Q: The target is a bacterial CofH/MqnC-like C-terminal domain-containing protein: MPGGGAEILVDRVRSQLSRYKVDADGWLEVCRTWHKMGGRGSATMMFGHIETPADRIEHLRRLRELQDETGGFTAFICWTFQPAHTELAHLRKVGSFEYLKTLAVARLFLDNFPNIQASWVTQGPRVGLLALRFGANDLGSLMIEENVVAAAGTSFRMSERQMRRTIEQAGYVPKRRNVFYELLE

The starting nanobody, numbered sequentially: QVQLQESGGGTVQPGGSLKLSCSAAPELFLMLMTVGWFRQAPGQEREFVAGILLQPPAPYYADSVKGRFTISRDNAMNAVYLQMNSVKAEDTAVYYCAATAEFIFSTEEEDYDYWGQGTQVTVSS

In silico complex, binder last:
Amino acid sequence: MPGGGAEILVDRVRSQLSRYKVDADGWLEVCRTWHKMGGRGSATMMFGHIETPADRIEHLRRLRELQDETGGFTAFICWTFQPAHTELAHLRKVGSFEYLKTLAVARLFLDNFPNIQASWVTQGPRVGLLALRFGANDLGSLMIEENVVAAAGTSFRMSERQMRRTIEQAGYVPKRRNVFYELLE
Amino acid sequence: QVQLQESGGGTVQPGGSLKLSCSAAPELFLMLMTVGWFRQAPGQEREFVAGILLQPPAPYYADSVKGRFTISRDNAMNAVYLQMNSVKAEDTAVYYCAATAEFIFSTEEEDYDYWGQGTQVTVSS
Repeated sequence: MPGGGAEILVDRVRSQLSRYKVDADGWLEVCRTWHKMGGRGSATMMFGHIETPADRIEHLRRLRELQDETGGFTAFICWTFQPAHTELAHLRKVGSFEYLKTLAVARLFLDNFPNIQASWVTQGPRVGLLALRFGANDLGSLMIEENVVAAAGTSFRMSERQMRRTIEQAGYVPKRRNVFYELLE
Repeated sequence: QVQLQESGGGTVQPGGSLKLSCSAAPELFLMLMTVGWFRQAPGQEREFVAGILLQPPAPYYADSVKGRFTISRDNAMNAVYLQMNSVKAEDTAVYYCAATAEFIFSTEEEDYDYWGQGTQVTVSS
């Protein structure tokens, strides 16, 4: 369960998921230290599990406050919990409309984040494309492989050519970037 | 000091198996989003082998190793593994663990911020 995204910065929820070694304050302090050392990185929110919409807002609030202080987050990615093959398999899977609404709220709440990345890995290419209308400005890496989401119950593949075509069909101009969100074209 | 550490390198016979490990201090691992393995054979450019987005867990591979190598993470140990099966002479190389705090699927070494020192894998009869 642990990873770089905090996943959800509400300790009531973190304790119920029982796999986090660091509480929300601890995770944010690691990020603060990282940013002060010149480090940069993404922030994520995993949602559609045992959290409430209010928990999502608290998560965004905590991220916004740190971003105001350090500016070290390059992008925000929200992604839906995949309950299949987990201890929480009884939970209903969150739909695409709730994903798009959550992304739009995040764009508005995190206006100090330069980038909002669509999570098409968990949502698929059509919903990922639609996310550009809801506040995303990045579709992520071109290196999506088969079985990327197989462990989470879905699988999507997209080459750079397909990604460029998808972006163009939505009426946008595709550009390559590095991990620091610097355009290469 | 923040550093990635590889282990598990060594000599293996063709067709055999070897498991490489990449670990980091818990504080660094909390920030990592993507971990990858690269390799460099003598006289060759460094090339991508395999990568994994840590959460959600999502592995990806170079074509040359698909079906033979498996990348995985250990939730409890703050480690990423490269299981190398059915190894060939062409797999002989120094293997480097690399990582980034960015949510990205990348085969490009310039997209990875943190690197290990490398571990030698030698496939010989």

All structures and outcomes here come from computation, not from measured binding.

What happens with M33E in CDR1 and Q55P in CDR2?

A: The binder's Met33 packs against the target's Gly4, Gly5, Ser42 and Thr44, while Gln55 hydrogen-bonds to target Glu7 and touches Trp79. The pair is predicted to destabilize the complex severely, so the starting design remains the baseline. No reliable binding arrangement emerges, and neither edit can be blamed alone.

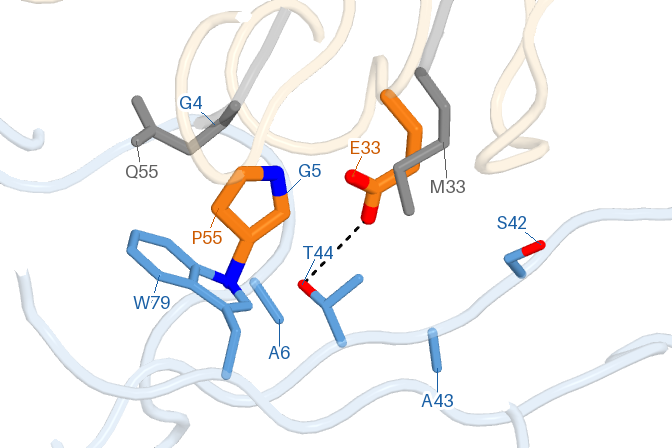
M33E and Q55P near target Gly4, Ser42 and Trp79, with old side chains gray, new ones orange and target residues blue. Each close-up shows one of several predicted models, with close polar atoms joined by dashes; some don't hold up in repeat predictions, and the text doesn't count them.

Q: What about P59T in CDR2?

A: Pro59 only grazes the target's Asn147 and Val148. Predicted affinity increases, and this variant becomes the baseline. Threonine brushes target Val148 and Val149, while binder Gln55 loses its hydrogen bond and Phe105 some packing. These contacts don't explain the gain, though replacing a rigid proline may let the backbone settle differently.

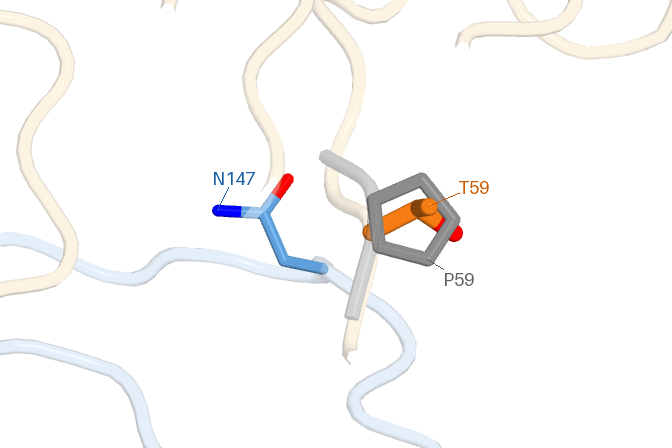
P59T beside target Asn147.

Q: And F29M in CDR1 with A101I in CDR3?

A: Phe29 rests on target Gly3, and Ala101 forms a backbone hydrogen bond with target Ser42. Predicted affinity decreases sharply, and both edits are dropped. Met29 makes only faint contact, and Ile101 meets target Gly41 without the backbone bond. A bulky side chain may push CDR3 out of position, but the edits aren't separated.

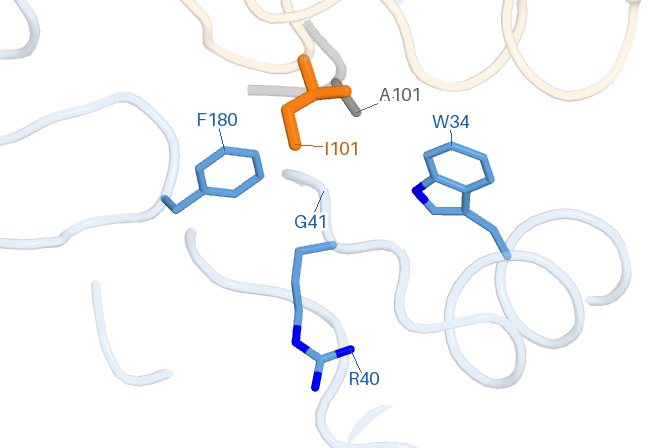
A101I among target Trp34, Arg40 and Gly41.

Q: How does A101V fare alone?

A: It replaces the same alanine, bonded to target Ser42. The edit is predicted to destabilize the complex and is not kept. Valine also meets target Gly41 and loses that bond, and binder Phe103 loses its own bond to Ser42. A branched side chain probably prevents the two backbones from approaching closely.

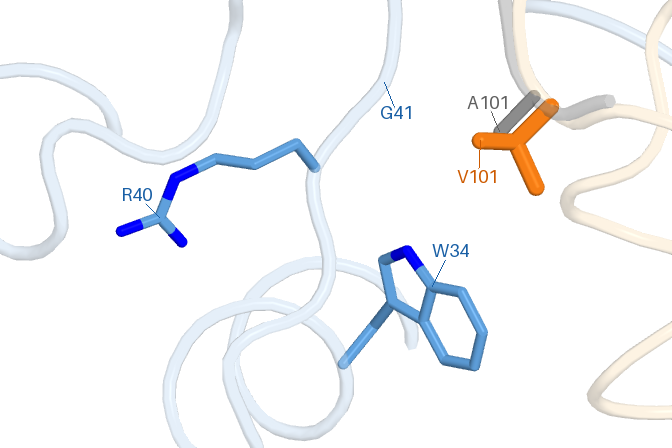
A101V near target Trp34, Arg40 and Gly41.

Q: What does T107S do in CDR3?

A: Thr107 has no lasting contact with the target. Predicted affinity is essentially unchanged, as is the baseline. Serine makes no lasting contact either, so the missing methyl group probably matters little.

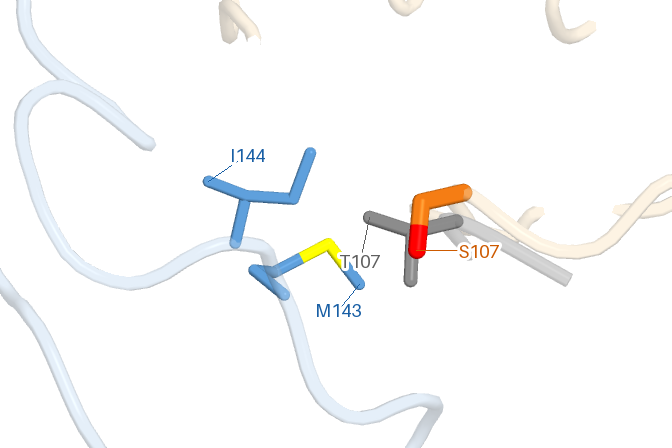
T107S with target Met143 and Ile144.

Q: And M33Y?

A: Met33 lies against the target's Gly4, Gly5, Ser42 and Thr44. The complex is predicted to be about as stable, so methionine stays. Tyrosine keeps those contacts and hydrogen-bonds to the Ser42 backbone. The site seems to have room for a ring, with no net benefit.

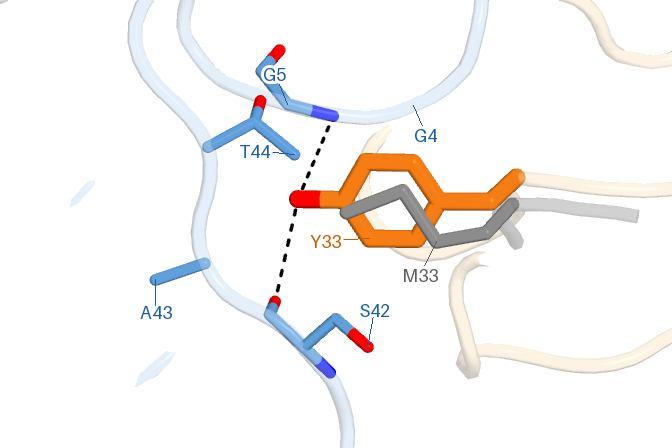
M33Y beside target Gly4, Gly5, Ser42 and Thr44.

Q: What if Q55P accompanies A101V?

A: Gln55 packs against target Glu7 and Trp79, and Ala101 bonds to target Ser42. Predicted affinity decreases, and the baseline holds. Proline retains only the Trp79 contact, and valine again loses the backbone bond. A101V alone gives a similar outcome, so proline's share is unclear.

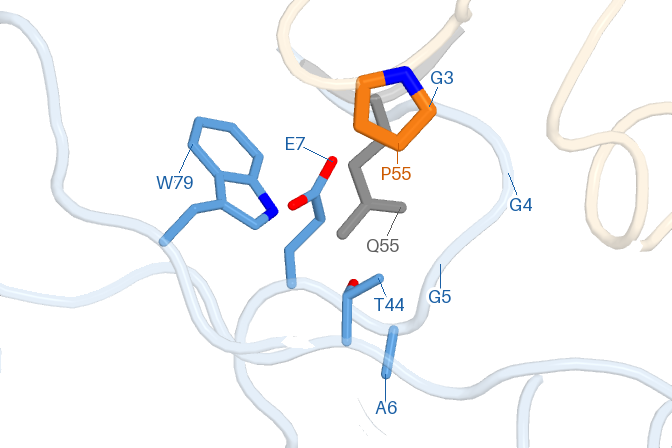
Q55P near target Glu7 and Trp79.

Q: What about L32R in CDR1 with P57M in CDR2?

A: Leu32 shares a backbone hydrogen bond with target Gly4, and Pro57 skims target Ala151. Together the edits are predicted to destabilize the complex greatly and are discarded. The binder's placement becomes uncertain. A new charge or an altered CDR2 shape could be responsible.

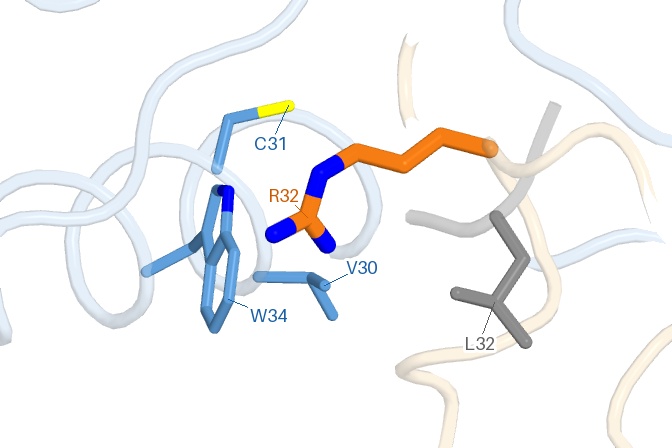
L32R with target Val30, Cys31 and Trp34.

Q: And Q55Y with A101H?

A: Gln55 sits against target Glu7 and Trp79, with Ala101 bonded to target Ser42. There is a large decrease in predicted affinity, and neither edit is kept. No dependable model of the complex results. Histidine might crowd the backbone pairing, as valine seems to, but tyrosine could contribute too.

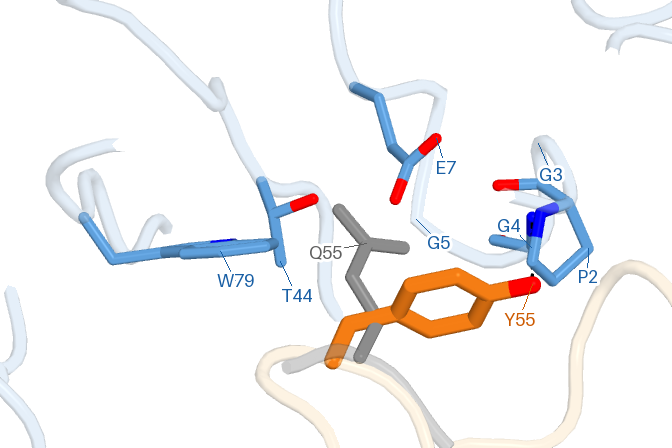
Q55Y near target Gly4, Glu7 and Trp79.

Q: What does Q55Y do by itself?

A: It replaces the glutamine touching target Glu7 and Trp79. This is predicted to destabilize the complex, less severely than the pair, and glutamine stays. Tyrosine instead packs on target Pro2 and Gly4, hydrogen-bonding to the Gly4 backbone, while binder Met33 loses some packing. The new contacts apparently don't repay those lost.

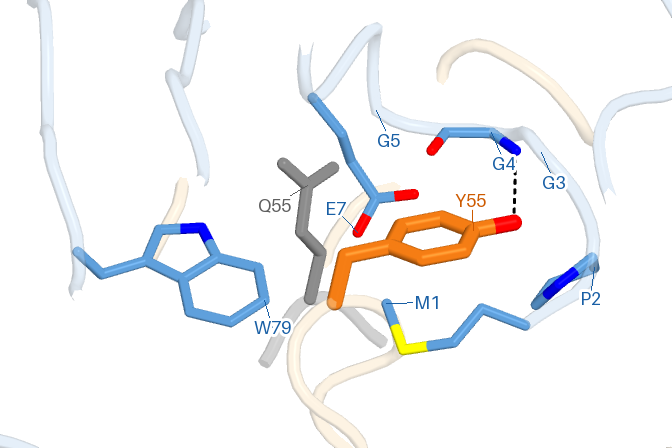
Q55Y with target Pro2, Gly4, Glu7 and Trp79.

Q: How about P56V in CDR2 with E102H in CDR3?

A: Pro56 leans on target Trp79. Glu102 hydrogen-bonds to target Ser42 and Thr74 and touches Gly41 and Val179. Predicted affinity hardly moves, and the baseline stands. Valine only brushes Trp79, while histidine adds contacts with target Arg40 and Phe180 and bonds to the Val179 backbone instead. Gains and losses may cancel.

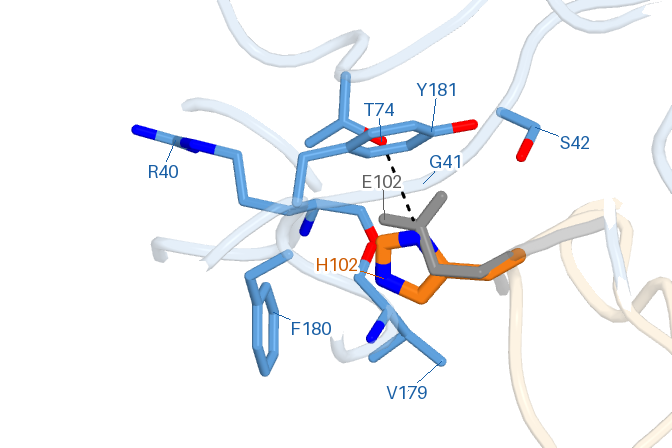
E102H among target Arg40, Ser42, Thr74, Val179 and Phe180.

Q: What happens with M33K?

A: Met33 still covers the target's Gly4, Gly5, Ser42 and Thr44. The edit is predicted to stabilize the complex and joins P59T in the baseline. Lysine hydrogen-bonds to the Ser42 backbone, binder Met31 gains target Trp27, and binder Gln55 regains its bond to Glu7. Tyrosine also bonds to Ser42, without benefit, so lysine's charge or the surrounding adjustments may be what counts.

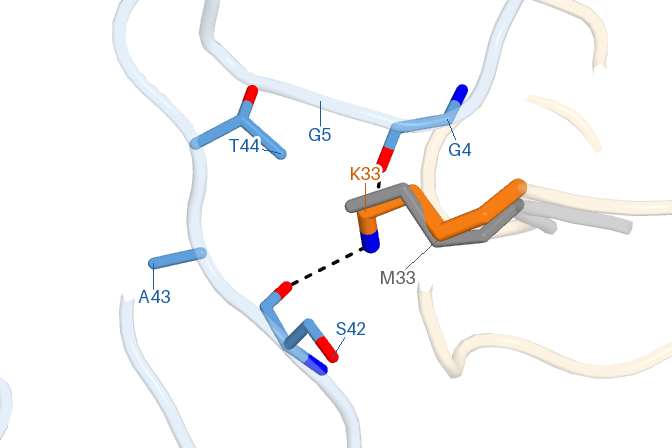
M33K near target Gly4, Gly5, Ser42 and Thr44.

Q: And L30I in CDR1?

A: Leu30 nestles against the target's Val22, Trp27 and Val30. Predicted affinity decreases, so leucine is retained. Isoleucine loses the Val30 contact, and binder Met31 loses Trp27. Branching nearer the backbone probably fits this hydrophobic patch less well.

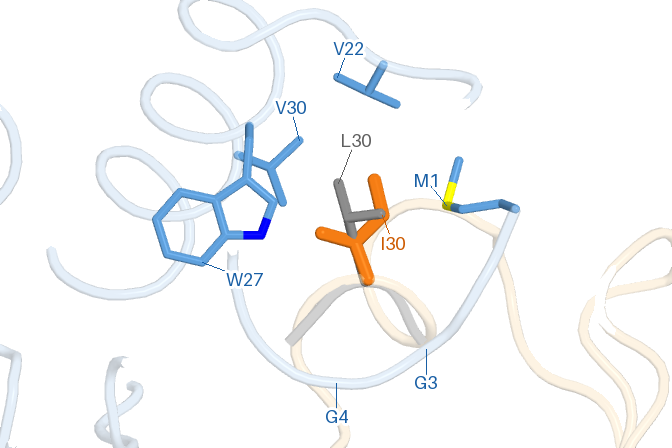
L30I against target Val22, Trp27 and Val30.

Q: What about F29Y in CDR1 with I104R in CDR3?

A: Phe29 now grazes target Gly4, and Ile104 packs against target Ser141. Predicted affinity increases, and both edits enter the baseline. Tyrosine's contact is just as faint. Arginine keeps Ser141 and hydrogen-bonds to the backbone of target Arg177, despite the nearby positive charges of Arg176 and Arg177. That bond may help, but neither edit is tested alone.

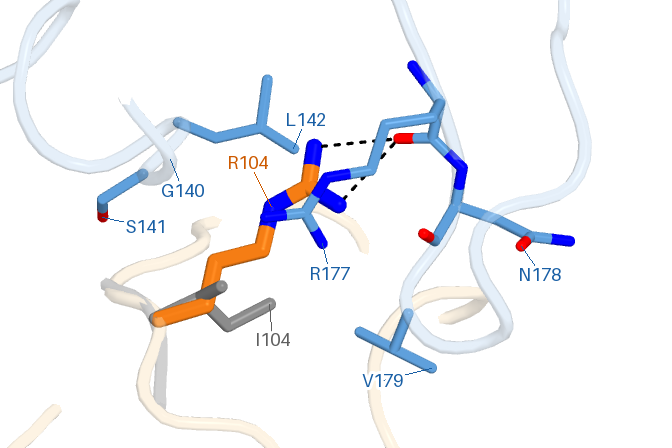
I104R near target Ser141, Arg177 and Val179.

Q: And Q55R?

A: Gln55 rests against target Glu7 and Trp79. Arginine is predicted to destabilize the complex strongly and is rejected. A salt bridge with Glu7 might seem plausible, but no trustworthy binding arrangement appears. As with tyrosine, the larger side chain may not fit.

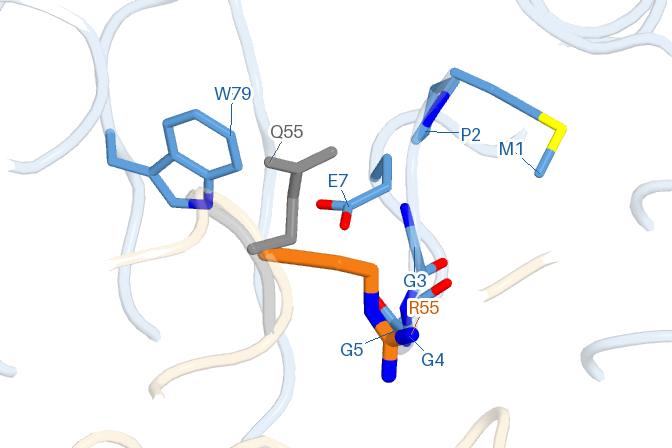
Q55R laid onto the earlier design's pose, near target Glu7 and Trp79.

Q: How do F103L and S106T fare in CDR3?

A: Phe103 packs against target Ile77 and Trp79, with its backbone bonded to target Ser42 and Gln117. Ser106 skims target Leu142 and Met143. Predicted affinity stays about level, and neither edit is adopted. Leucine loses Trp79 but keeps Ile77 and both bonds, while threonine has no lasting contact. The backbone bonds may matter more than the ring.

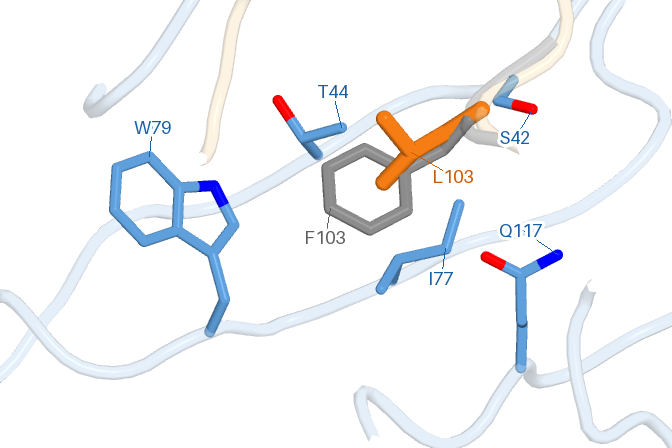
F103L among target Ser42, Ile77, Trp79 and Gln117.

Q: And M31I in CDR1?

A: Met31 touches the target's Trp27, Cys31 and Trp34. Little change in stability is predicted, and the baseline stays. Isoleucine keeps only Trp34, while binder Leu30 gains a backbone hydrogen bond to Trp27, which may compensate.

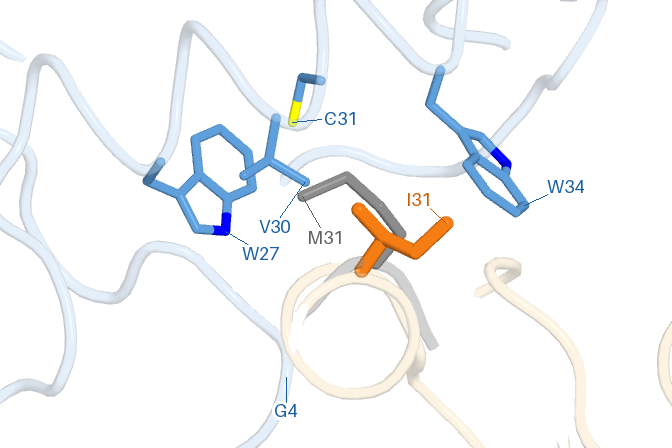
M31I beside target Trp27, Cys31 and Trp34.

Q: Which design is best overall?

A: The one carrying F29Y, M33K, P59T and I104R. Its predicted affinity is far above that of the starting design, and its interface is modelled with confidence.

Its sequence: QVQLQESGGGTVQPGGSLKLSCSAAPELYLMLKTVGWFRQAPGQEREFVAGILLQPPATYYADSVKGRFTISRDNAMNAVYLQMNSVKAEDTAVYYCAATAEFRFSTEEEDYDYWGQGTQVTVSS

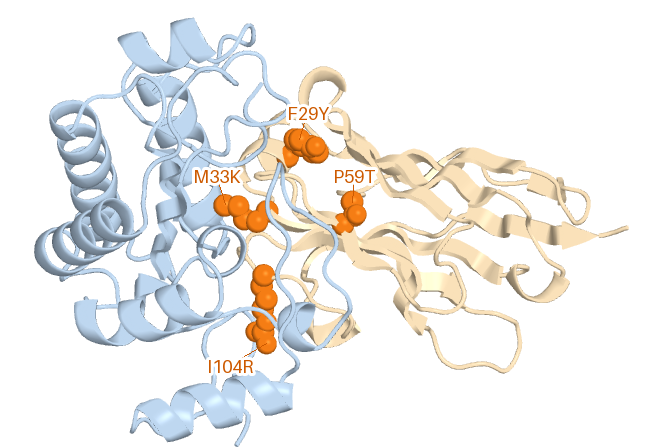
The final complex, with the target pale blue, the binder pale orange and side chains that differ from the start as orange spheres.

Q: What does this target want from a binder?

A: The predictions favor hydrophobic CDR1 side chains on the target's Val22, Trp27, Val30 and Trp34: leucine at binder position 30, and methionine or isoleucine at 31. At 33 they favor lysine, which reaches the backbone of target Ser42. In CDR2, Gln55 and Pro56 cover target Trp79, and threonine is preferred to proline at 59.

CDR3 appears anchored by hydrogen bonds to target Ser42 and Gln117. The models favor a small alanine at 101, a hydrophobic residue at 103 against target Ile77, and arginine at 104, tested only alongside Tyr29. Binder Glu102 forms a salt bridge with target Arg177, though histidine is tolerated there alongside P56V, and binder Phe105 packs against target Val121 and Met143.

The predictions argue against enlarging position 101, placing tyrosine or arginine at 55, or using isoleucine at 30. They also disfavor M33E with Q55P and L32R with P57M, though only as pairs.